Interviewer: The target is a P27 family phage terminase small subunit from an unclassified Pseudarthrobacter: MTKVRAPSGLNARGKAFWALITEGFELDSAELEVLKEACRTLDEIDALKAAADEHGPMVKGSTGQLVVNPALLEVRQARAAFERMVKALALPSEDDEHQTAAERSISEDASKAAQARWGKRASGG

The starting nanobody, numbered sequentially like the target, is: DVQLQASGGGSVQAGGSLRLSCVASQNIFQFVITGWYRQVPGSQRERVALIFRRKISYAGSVEGRFTISRDNAKNSIYLQMNNLKPEDSAVYYCRAVDDDDYWGQGTQVTVSS

Predicted complex (target, then binder):
């Protein structure tokens, strides 16, 4: 049993993402903090998408004028934040950097014997 | 909108090998959690292998026999399956997860004894 406890207050999507990452990978404390925020952001994205679906792309503003649903605008921001957090989780650690400075693909050498788990990293962009 | 297309399944005798491929309609695999799941009828999909940038994880039942890889230039991930067993028979699905959750349509793997 290798689970790390999920933060309180996560909804279905955040819990699923937490489980996906923590059950498949070992994370240090700094990575776990970023993961917590990423999971909360996924739940926020889901809530914003649900609000947009319920009310449509245009809603009435404070003076009755038709405006873009603010939830759609905020989804864009939340997606950008989530992408940054996932990239931060994926950045090489100091160990990875010293071991993998030459590669542009997923390195088999990112960890112990797990690198010998036959994963040959495809070229990175 | 991202579409995933899985292929490479088929029938093979126990001990044999297959290589699955999954191609994405856009270049997304380098920035997401991605990998393979499998499902036997009547059961939930189970994780087989995941890639998260430089980290790779395998289910214990396939570790040492299966190898996941990613080719970002071809927008593809692969699953090399060696020493196949009848219990590996399932529909295999590729998955990519960012702020959305994308699944391929699946490819059938059948291993006969």
């Amino acid at each position: 049993m290798t689970k790390v406890r999920a933060p309180s207050g996560l909804n279905a999507r955040g819990k699923a993402f937490w489980a996906l990452i923590t059950e498949g990978f070992e994370l240090d404390s700094a990575e776990l903090e970023v993961l917590k925020e990423a999971c909360r952001t996924l739940d926020e994205i889901d809530a914003l998408k649900a609000a947009a679906d319920e009310h449509g792309p245009m809603v009435k503003g404070s003076t009755g004028q038709l405006v873009v649903n603010p939830a759609l605008l905020e989804v864009r921001q939340a997606r950008a934040a989530f992408e940054r957090m996932v990239k931060a989780l994926a950045l090489p650690s100091e160990d990875d950097e010293h071991q993998t400075a030459a590669e542009r693909s997923i390195s088999e050498d990112a960890s112990k014997a797990a690198q010998a788990r036959w994963g040959k990293r495809a070229s990175g962009g | 909108d991202v579409q995933l297309q899985a292929s490479g399944g088929g029938s093979v005798q126990a001990g044999g090998s297959l290589r699955l491929s999954c191609v994405a309609s856009q270049n997304i695999f380098q920035f997401v959690i991605t990998g393979w799941y499998r499902q036997v009828p009547g059961s939930q999909r189970e994780r087989v292998a995941l890639i998260f940038r430089r980290k790779i994880s395998y289910a214990g039942s396939v570790e040492g026999r299966f190898t996941i890889s990613r080719d970002n230039a071809k927008n593809s991930i692969y699953l090399q399956m060696n020493n196949l067993k009848p219990e590996d028979s399932a529909v295999y699905y590729c998955r990519a997860v960012d702020d959305d959750d994308y699944w391929g349509q699946g490819t059938q793997v059948t291993v006969s004894s």

Designer: Every structure and binding effect here is computed rather than measured.

Interviewer: After Val97Pro+Asp99Gln in the binder's CDR3, is it predicted to attach better?

Designer: No, less well. Originally, Val97 rests against target Phe17 and Leu20, while Asp99 forms a salt bridge with target Arg79. The variant has no reliable pose. Proline may distort the loop, and glutamine gives up the charge pairing, but their effects can't be separated.

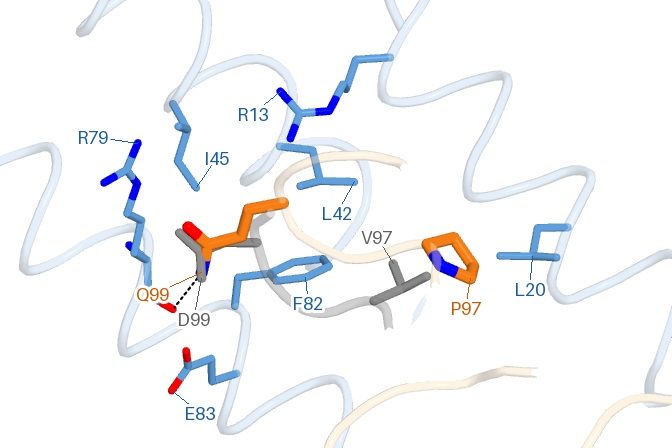
Asp99Gln and Val97Pro near target Arg13, Leu20 and Arg79, with old side chains gray, new ones orange and target residues blue. The close-ups each come from a single predicted structure, whose polar contacts are dashed; the text goes by what most predictions agree on, which may be fewer bonds.

Interviewer: Is predicted binding better after Ile33Leu+Ser57Gly?

Designer: It's worse, again without a dependable pose. Ile33 in CDR1 normally meets target Phe17, Leu20 and Ile21. Ser57 in CDR2 hydrogen-bonds to the backbone of target Gly24 and lies against Phe25. Leucine branches differently and glycine removes the hydroxyl, so either could unsettle the fit.

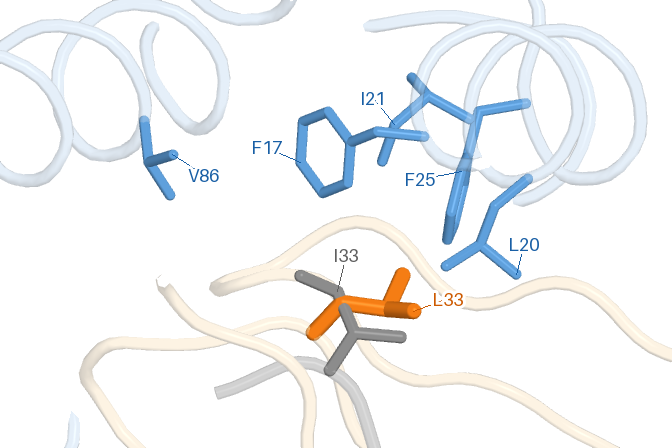
Ile33Leu beside target Phe17, Leu20 and Ile21.

Interviewer: How would you classify the computed effect of Ile33Val+Asp98Asn on affinity?

Designer: Strongly enhancing, and this becomes the working design. The smaller Val33 retains only target Leu20, while Asn98 in CDR3 keeps the backbone hydrogen bond to target Arg13. The pose shifts, bringing binder Val32 onto target Val86. Less bulk or the lost negative charge may allow better seating, though neither replacement is isolated.

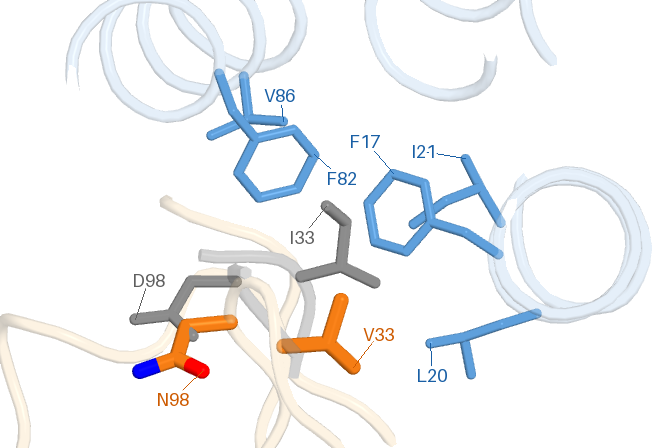
Ile33Val and Asp98Asn with target Phe17, Leu20, Ile21 and Val86.

Interviewer: Is the Phe52Leu+Asp99Tyr variant predicted to bind more strongly?

Designer: Yes, and both replacements join the working design. In a shifted pose, Leu52 in CDR2 keeps target Ile21 and Phe25 but releases Leu89 and Ala90. Tyr99 gives up aspartate's salt bridges to target Lys49 and Arg79, still lies against Arg79 and Phe82, and adds packing and a hydrogen bond with Glu83. An aromatic ring plausibly suits this surface, although the gain belongs to the pair.

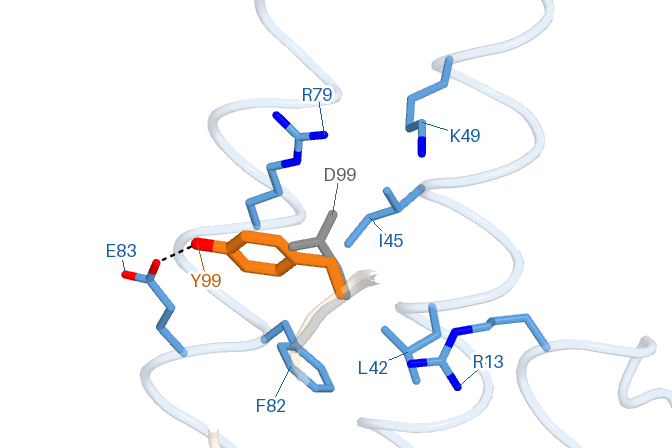
Asp99Tyr among target Lys49, Arg79, Phe82 and Glu83.

Interviewer: Should the binder attach better after Ile51Val+Asn98Phe?

Designer: No, it's predicted to attach far less well. Position 51 in CDR2 only grazes target Phe25 either way. Phe98 keeps the backbone bond to target Arg13 and reaches Glu83, but binder Leu52 loses target Ile21. A bulky hydrophobe beside a carboxylate may be a poor substitute for asparagine.

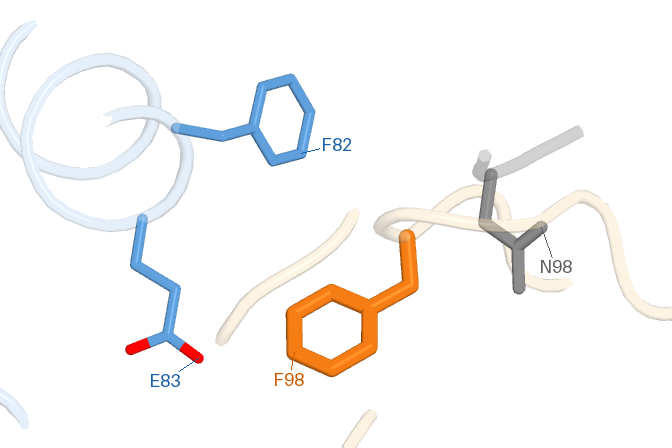
Asn98Phe near target Phe82 and Glu83.

Interviewer: Is modelled binding better after Ser57Arg+Tyr99Lys, or not?

Designer: It's much worse, and the pose moves. Arg57 still touches target Gly24 and Phe25 but lacks serine's hydrogen bond. Lys99 loses target Glu83 and brings a positive charge close to target Arg79. Both the repulsion and the missing bond probably cost something.

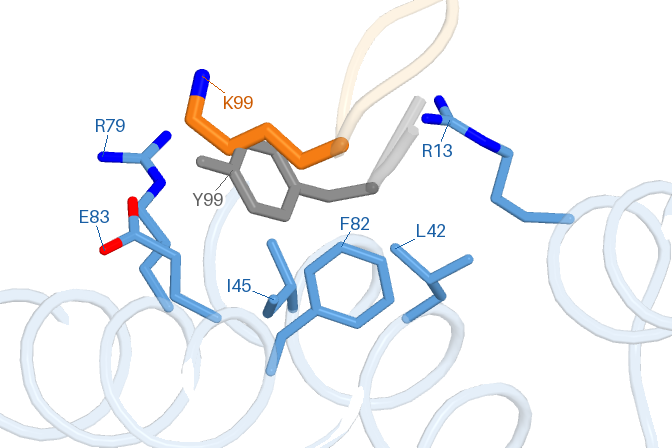
Tyr99Lys beside target Arg79, Phe82 and Glu83.

Interviewer: Is Val33Tyr+Leu50Phe predicted to be enhancing, neutral or detrimental?

Designer: Detrimental. Tyr33 reaches only target Leu20, as valine does. In CDR2, Phe50 loses leucine's contact with target Phe25 and merely brushes Gly24. The pose shifts and binder Ser57 stops packing against Gly24, suggesting that the rings are too large to sit well here.

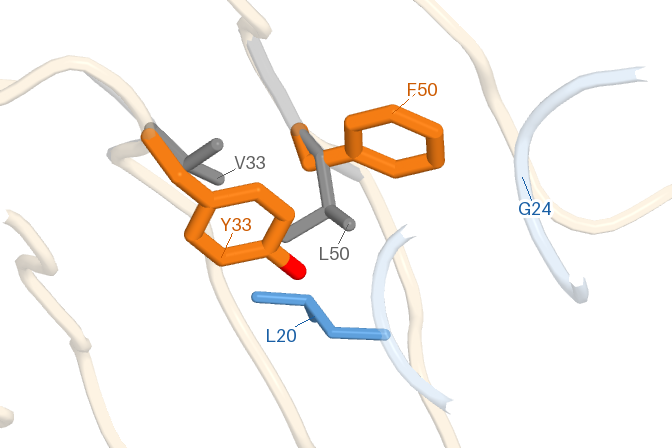
Val33Tyr and Leu50Phe near target Leu20 and Gly24, with the old binder overlaid on the new pose.

Interviewer: Is the Thr34Leu+Lys55Arg variant expected to bind more strongly?

Designer: No, it appears comparable, so the working design stays. Position 34 in CDR1 has no lasting target contact either way. Arg55 in CDR2 keeps target Phe25 and adds Ala90, a salt bridge to Glu31 and a hydrogen bond to the Glu26 backbone. Binder Leu50 gains target Leu20, while binder Tyr99 loses its packing against Glu83. The extra contacts bring no net gain.

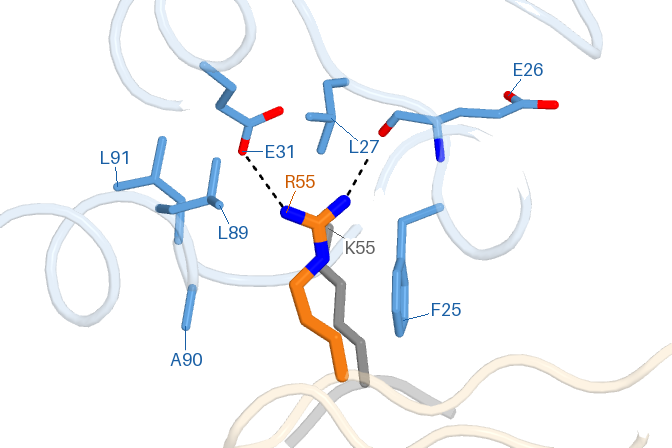
Lys55Arg with target Phe25, Glu26, Glu31 and Ala90.

Interviewer: After Ile56Arg+Val97Gly, does the binder attach better in the prediction?

Designer: No, far less well, and no trustworthy pose emerges. Ile56 in CDR2 only skims target Phe25 in the working design, whereas Val97 covers target Phe17 and Leu20. Glycine removes that hydrophobic side chain and could loosen CDR3, though the arginine may contribute too.

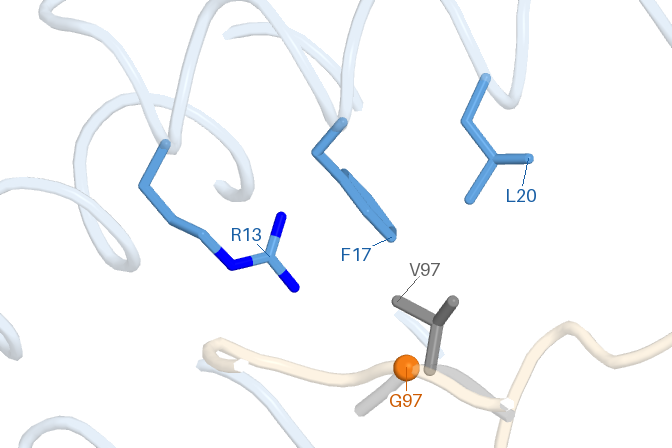
Val97Gly near target Arg13, Phe17 and Leu20, with the variant overlaid on the earlier pose.

Interviewer: Is predicted binding better after Ile56Ser+Val97Phe?

Designer: It's much worse. Ser56 remains at the edge of target Phe25. Phe97 keeps target Phe17 and Leu20 and extends to Arg13, Ala16 and Leu42. Binder Leu50 gains target Leu20, but binder Leu52 loses Ile21. Despite its wider reach, the ring may disturb a site that valine already fits.

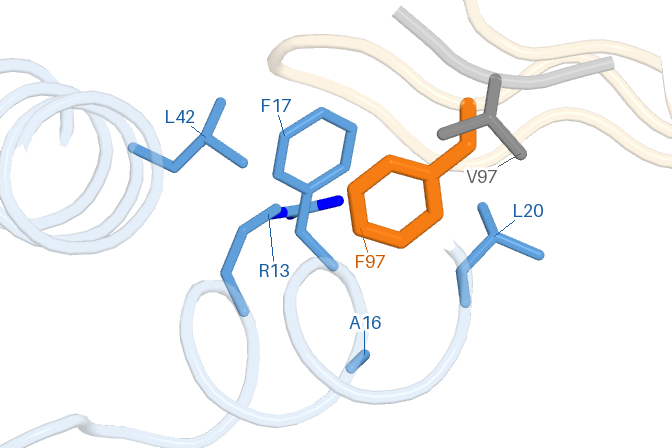
Val97Phe among target Arg13, Ala16, Phe17, Leu20 and Leu42.

Interviewer: How do you classify the modelled effect of Val33Phe+Val97Ala?

Designer: Strongly detrimental. Phe33 adds target Phe25 to Leu20, but Ala97 loses Phe17 and hardly reaches Leu20. Binder Ser57 also stops packing against target Gly24. Extra bulk at 33 apparently can't replace valine's coverage at 97, and may itself be harmful.

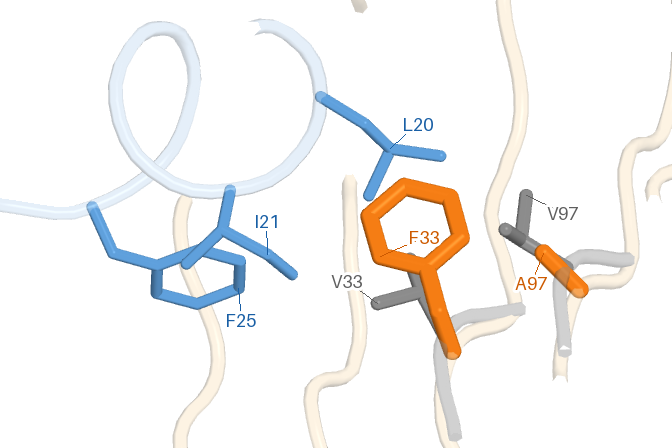
Val33Phe and Val97Ala near target Leu20, Ile21 and Phe25, with the old binder overlaid on the new pose.

Interviewer: Is the Val32Ile+Ile51Leu variant predicted to bind more strongly?

Designer: No, more weakly. In CDR1, Ile32 keeps target Val86 but trades Phe17 for Phe82, while Leu51 loses the faint touch on target Phe25. The pose shifts, and binder Leu50 picks up target Leu20. Even conservative replacements seem able to upset this packing.

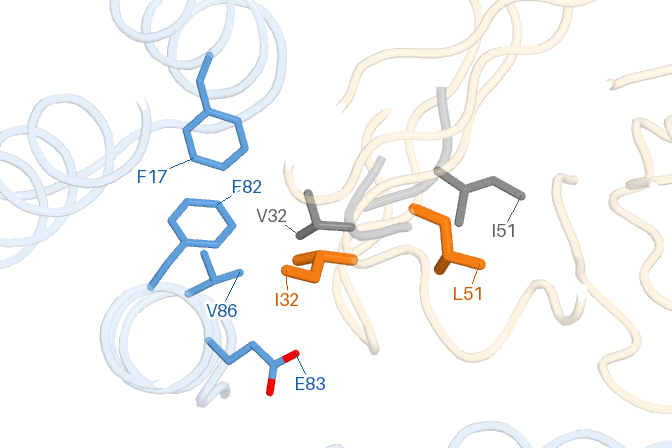
Val32Ile and Ile51Leu with target Phe17, Phe82 and Val86.

Interviewer: After Arg53Ile+Tyr99Phe, is the binder expected to attach better?

Designer: No, about as before, so neither is kept. Ile53 in CDR2 retains target Ala90 and adds Lys87. Phe99 keeps target Arg79 and the backbone bond to Arg13 but loses Phe82 and Glu83, while binder Val32 picks up Phe82. Tyrosine's hydroxyl may be dispensable, unless the new contacts mask its loss.

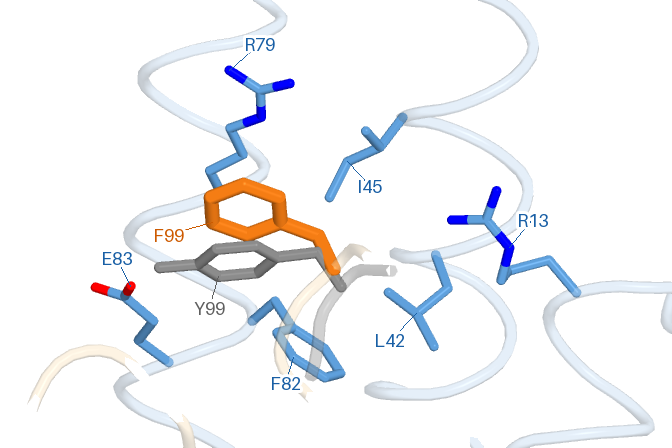
Tyr99Phe beside target Arg13, Arg79, Phe82 and Glu83.

Interviewer: Is computed binding better after Leu50Met+Lys55Ile, or not?

Designer: It's worse. Both positions still touch target Phe25, but the pose shifts and binder Ser57 no longer packs against target Gly24. The contacts explain little beyond that.

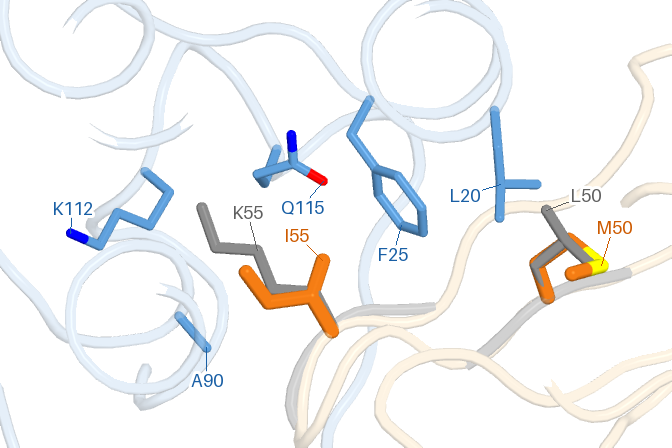
Lys55Ile and Leu50Met near target Leu20, Phe25 and Ala90, with the old binder overlaid on the new pose.

Interviewer: For predicted affinity, is Arg95Tyr+Tyr99Arg enhancing, neutral or detrimental?

Designer: Strongly detrimental. Position 95 in CDR3 meets target Leu20 either way, and the shifted pose brings binder Lys55 onto target Leu27. Arg99 loses target Glu83 and puts positive charge beside Arg79. That echoes the lysine variant, making repulsion a likely contributor.

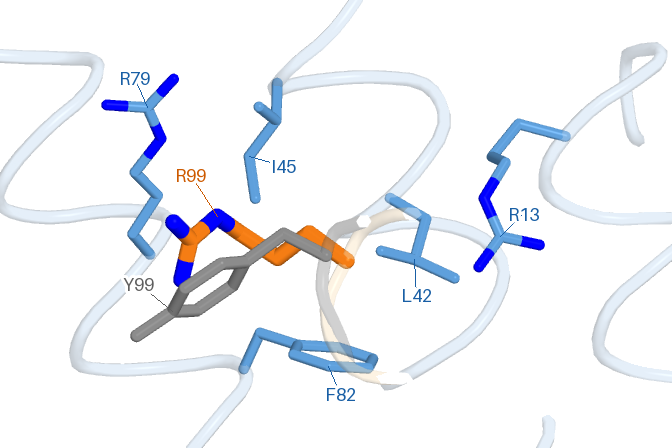
Tyr99Arg near target Arg13, Arg79 and Phe82, with the old binder overlaid on the new pose.

Interviewer: Is the Arg53Gly+Lys55Arg variant predicted to bind more strongly?

Designer: No, it appears comparable and isn't adopted. Gly53 nearly loses target Ala90. Arg55 keeps target Phe25, again pairs with Glu31, and hydrogen-bonds to the Leu89 backbone. Alongside the isoleucine variant, this suggests that position 53 is tolerant.

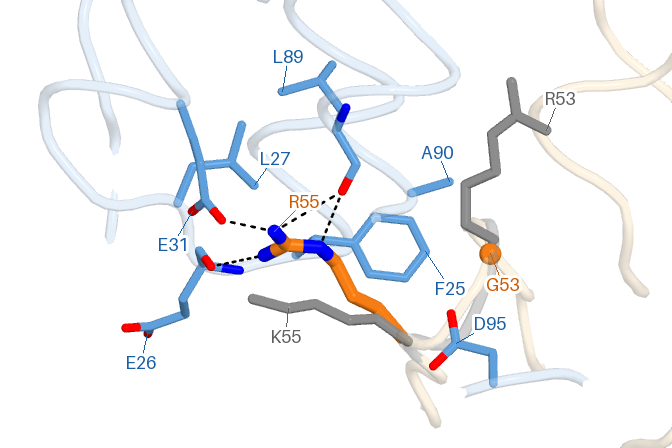
Lys55Arg and Arg53Gly near target Phe25, Glu31, Leu89 and Ala90, with the old binder overlaid on the new pose.

Interviewer: After Val33Ile+Leu52Ile, is the binder predicted to attach better?

Designer: No, less well. Ile33 adds target Ile21 to Leu20, while Ile52 loses Ile21 and keeps Phe25. Ile21 may be better covered from position 52, whose shape changes when the branch moves nearer the backbone.

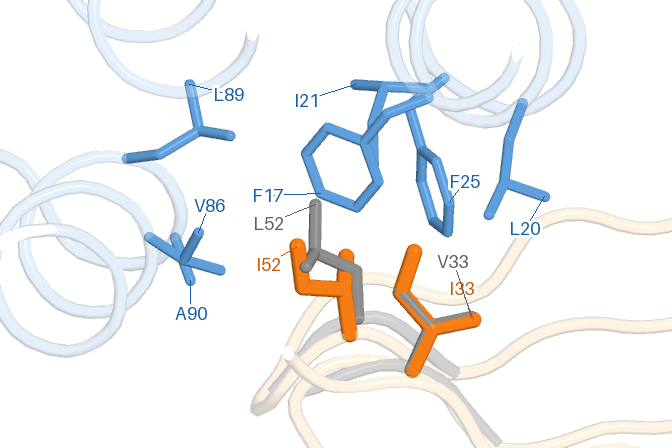
Leu52Ile and Val33Ile near target Leu20, Ile21 and Phe25, with the old binder overlaid on the new pose.

Interviewer: Which design comes out best?

Designer: The working design carrying Ile33Val+Phe52Leu+Asp98Asn+Asp99Tyr. It is predicted to bind far better than the start, with moderate confidence in the modelled interface. Its sequence is: DVQLQASGGGSVQAGGSLRLSCVASQNIFQFVVTGWYRQVPGSQRERVALILRRKISYAGSVEGRFTISRDNAKNSIYLQMNNLKPEDSAVYYCRAVNYDDYWGQGTQVTVSS

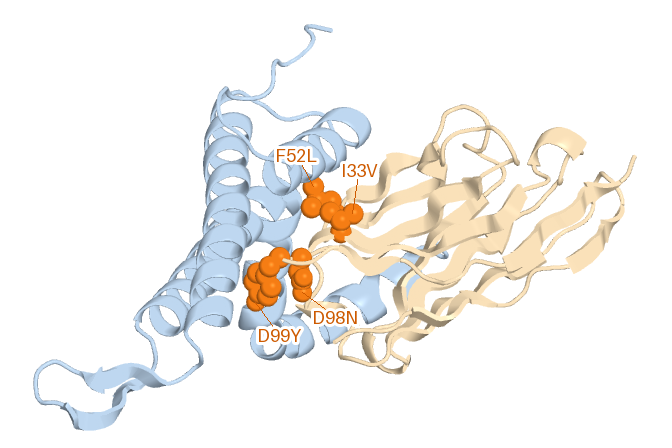
The final complex, with the target pale blue, the binder pale orange and side chains that differ from the start as orange spheres.

Interviewer: What does this target want from a binder?

Designer: Because the replacements come in pairs, each preference is an inference. The predictions favor modest aliphatic side chains on the hydrophobic surface formed by target Phe17, Leu20, Ile21, Phe25 and Val86: valines at binder positions 32, 33 and 97, and leucines at 50 and 52. Every variant with something larger than valine at 33, or anything else at 97, fares worse than the design it comes from.

They also favor serine at binder position 57 for the backbone of target Gly24, a small neutral polar residue at 98, and an uncharged aromatic at 99 against target Arg79. The backbone at 98 and 99 bonds to target Arg13, while binder Arg54 and Asp100 form salt bridges with target Asp96 and Lys49, respectively. Position 53 looks permissive, and 55 accepts lysine or arginine.

The predictions argue against positive charge at 99, bulky rings at 33, 50, 97 or 98, and shrinking 97. Here they favor a close fit over simply adding contacts.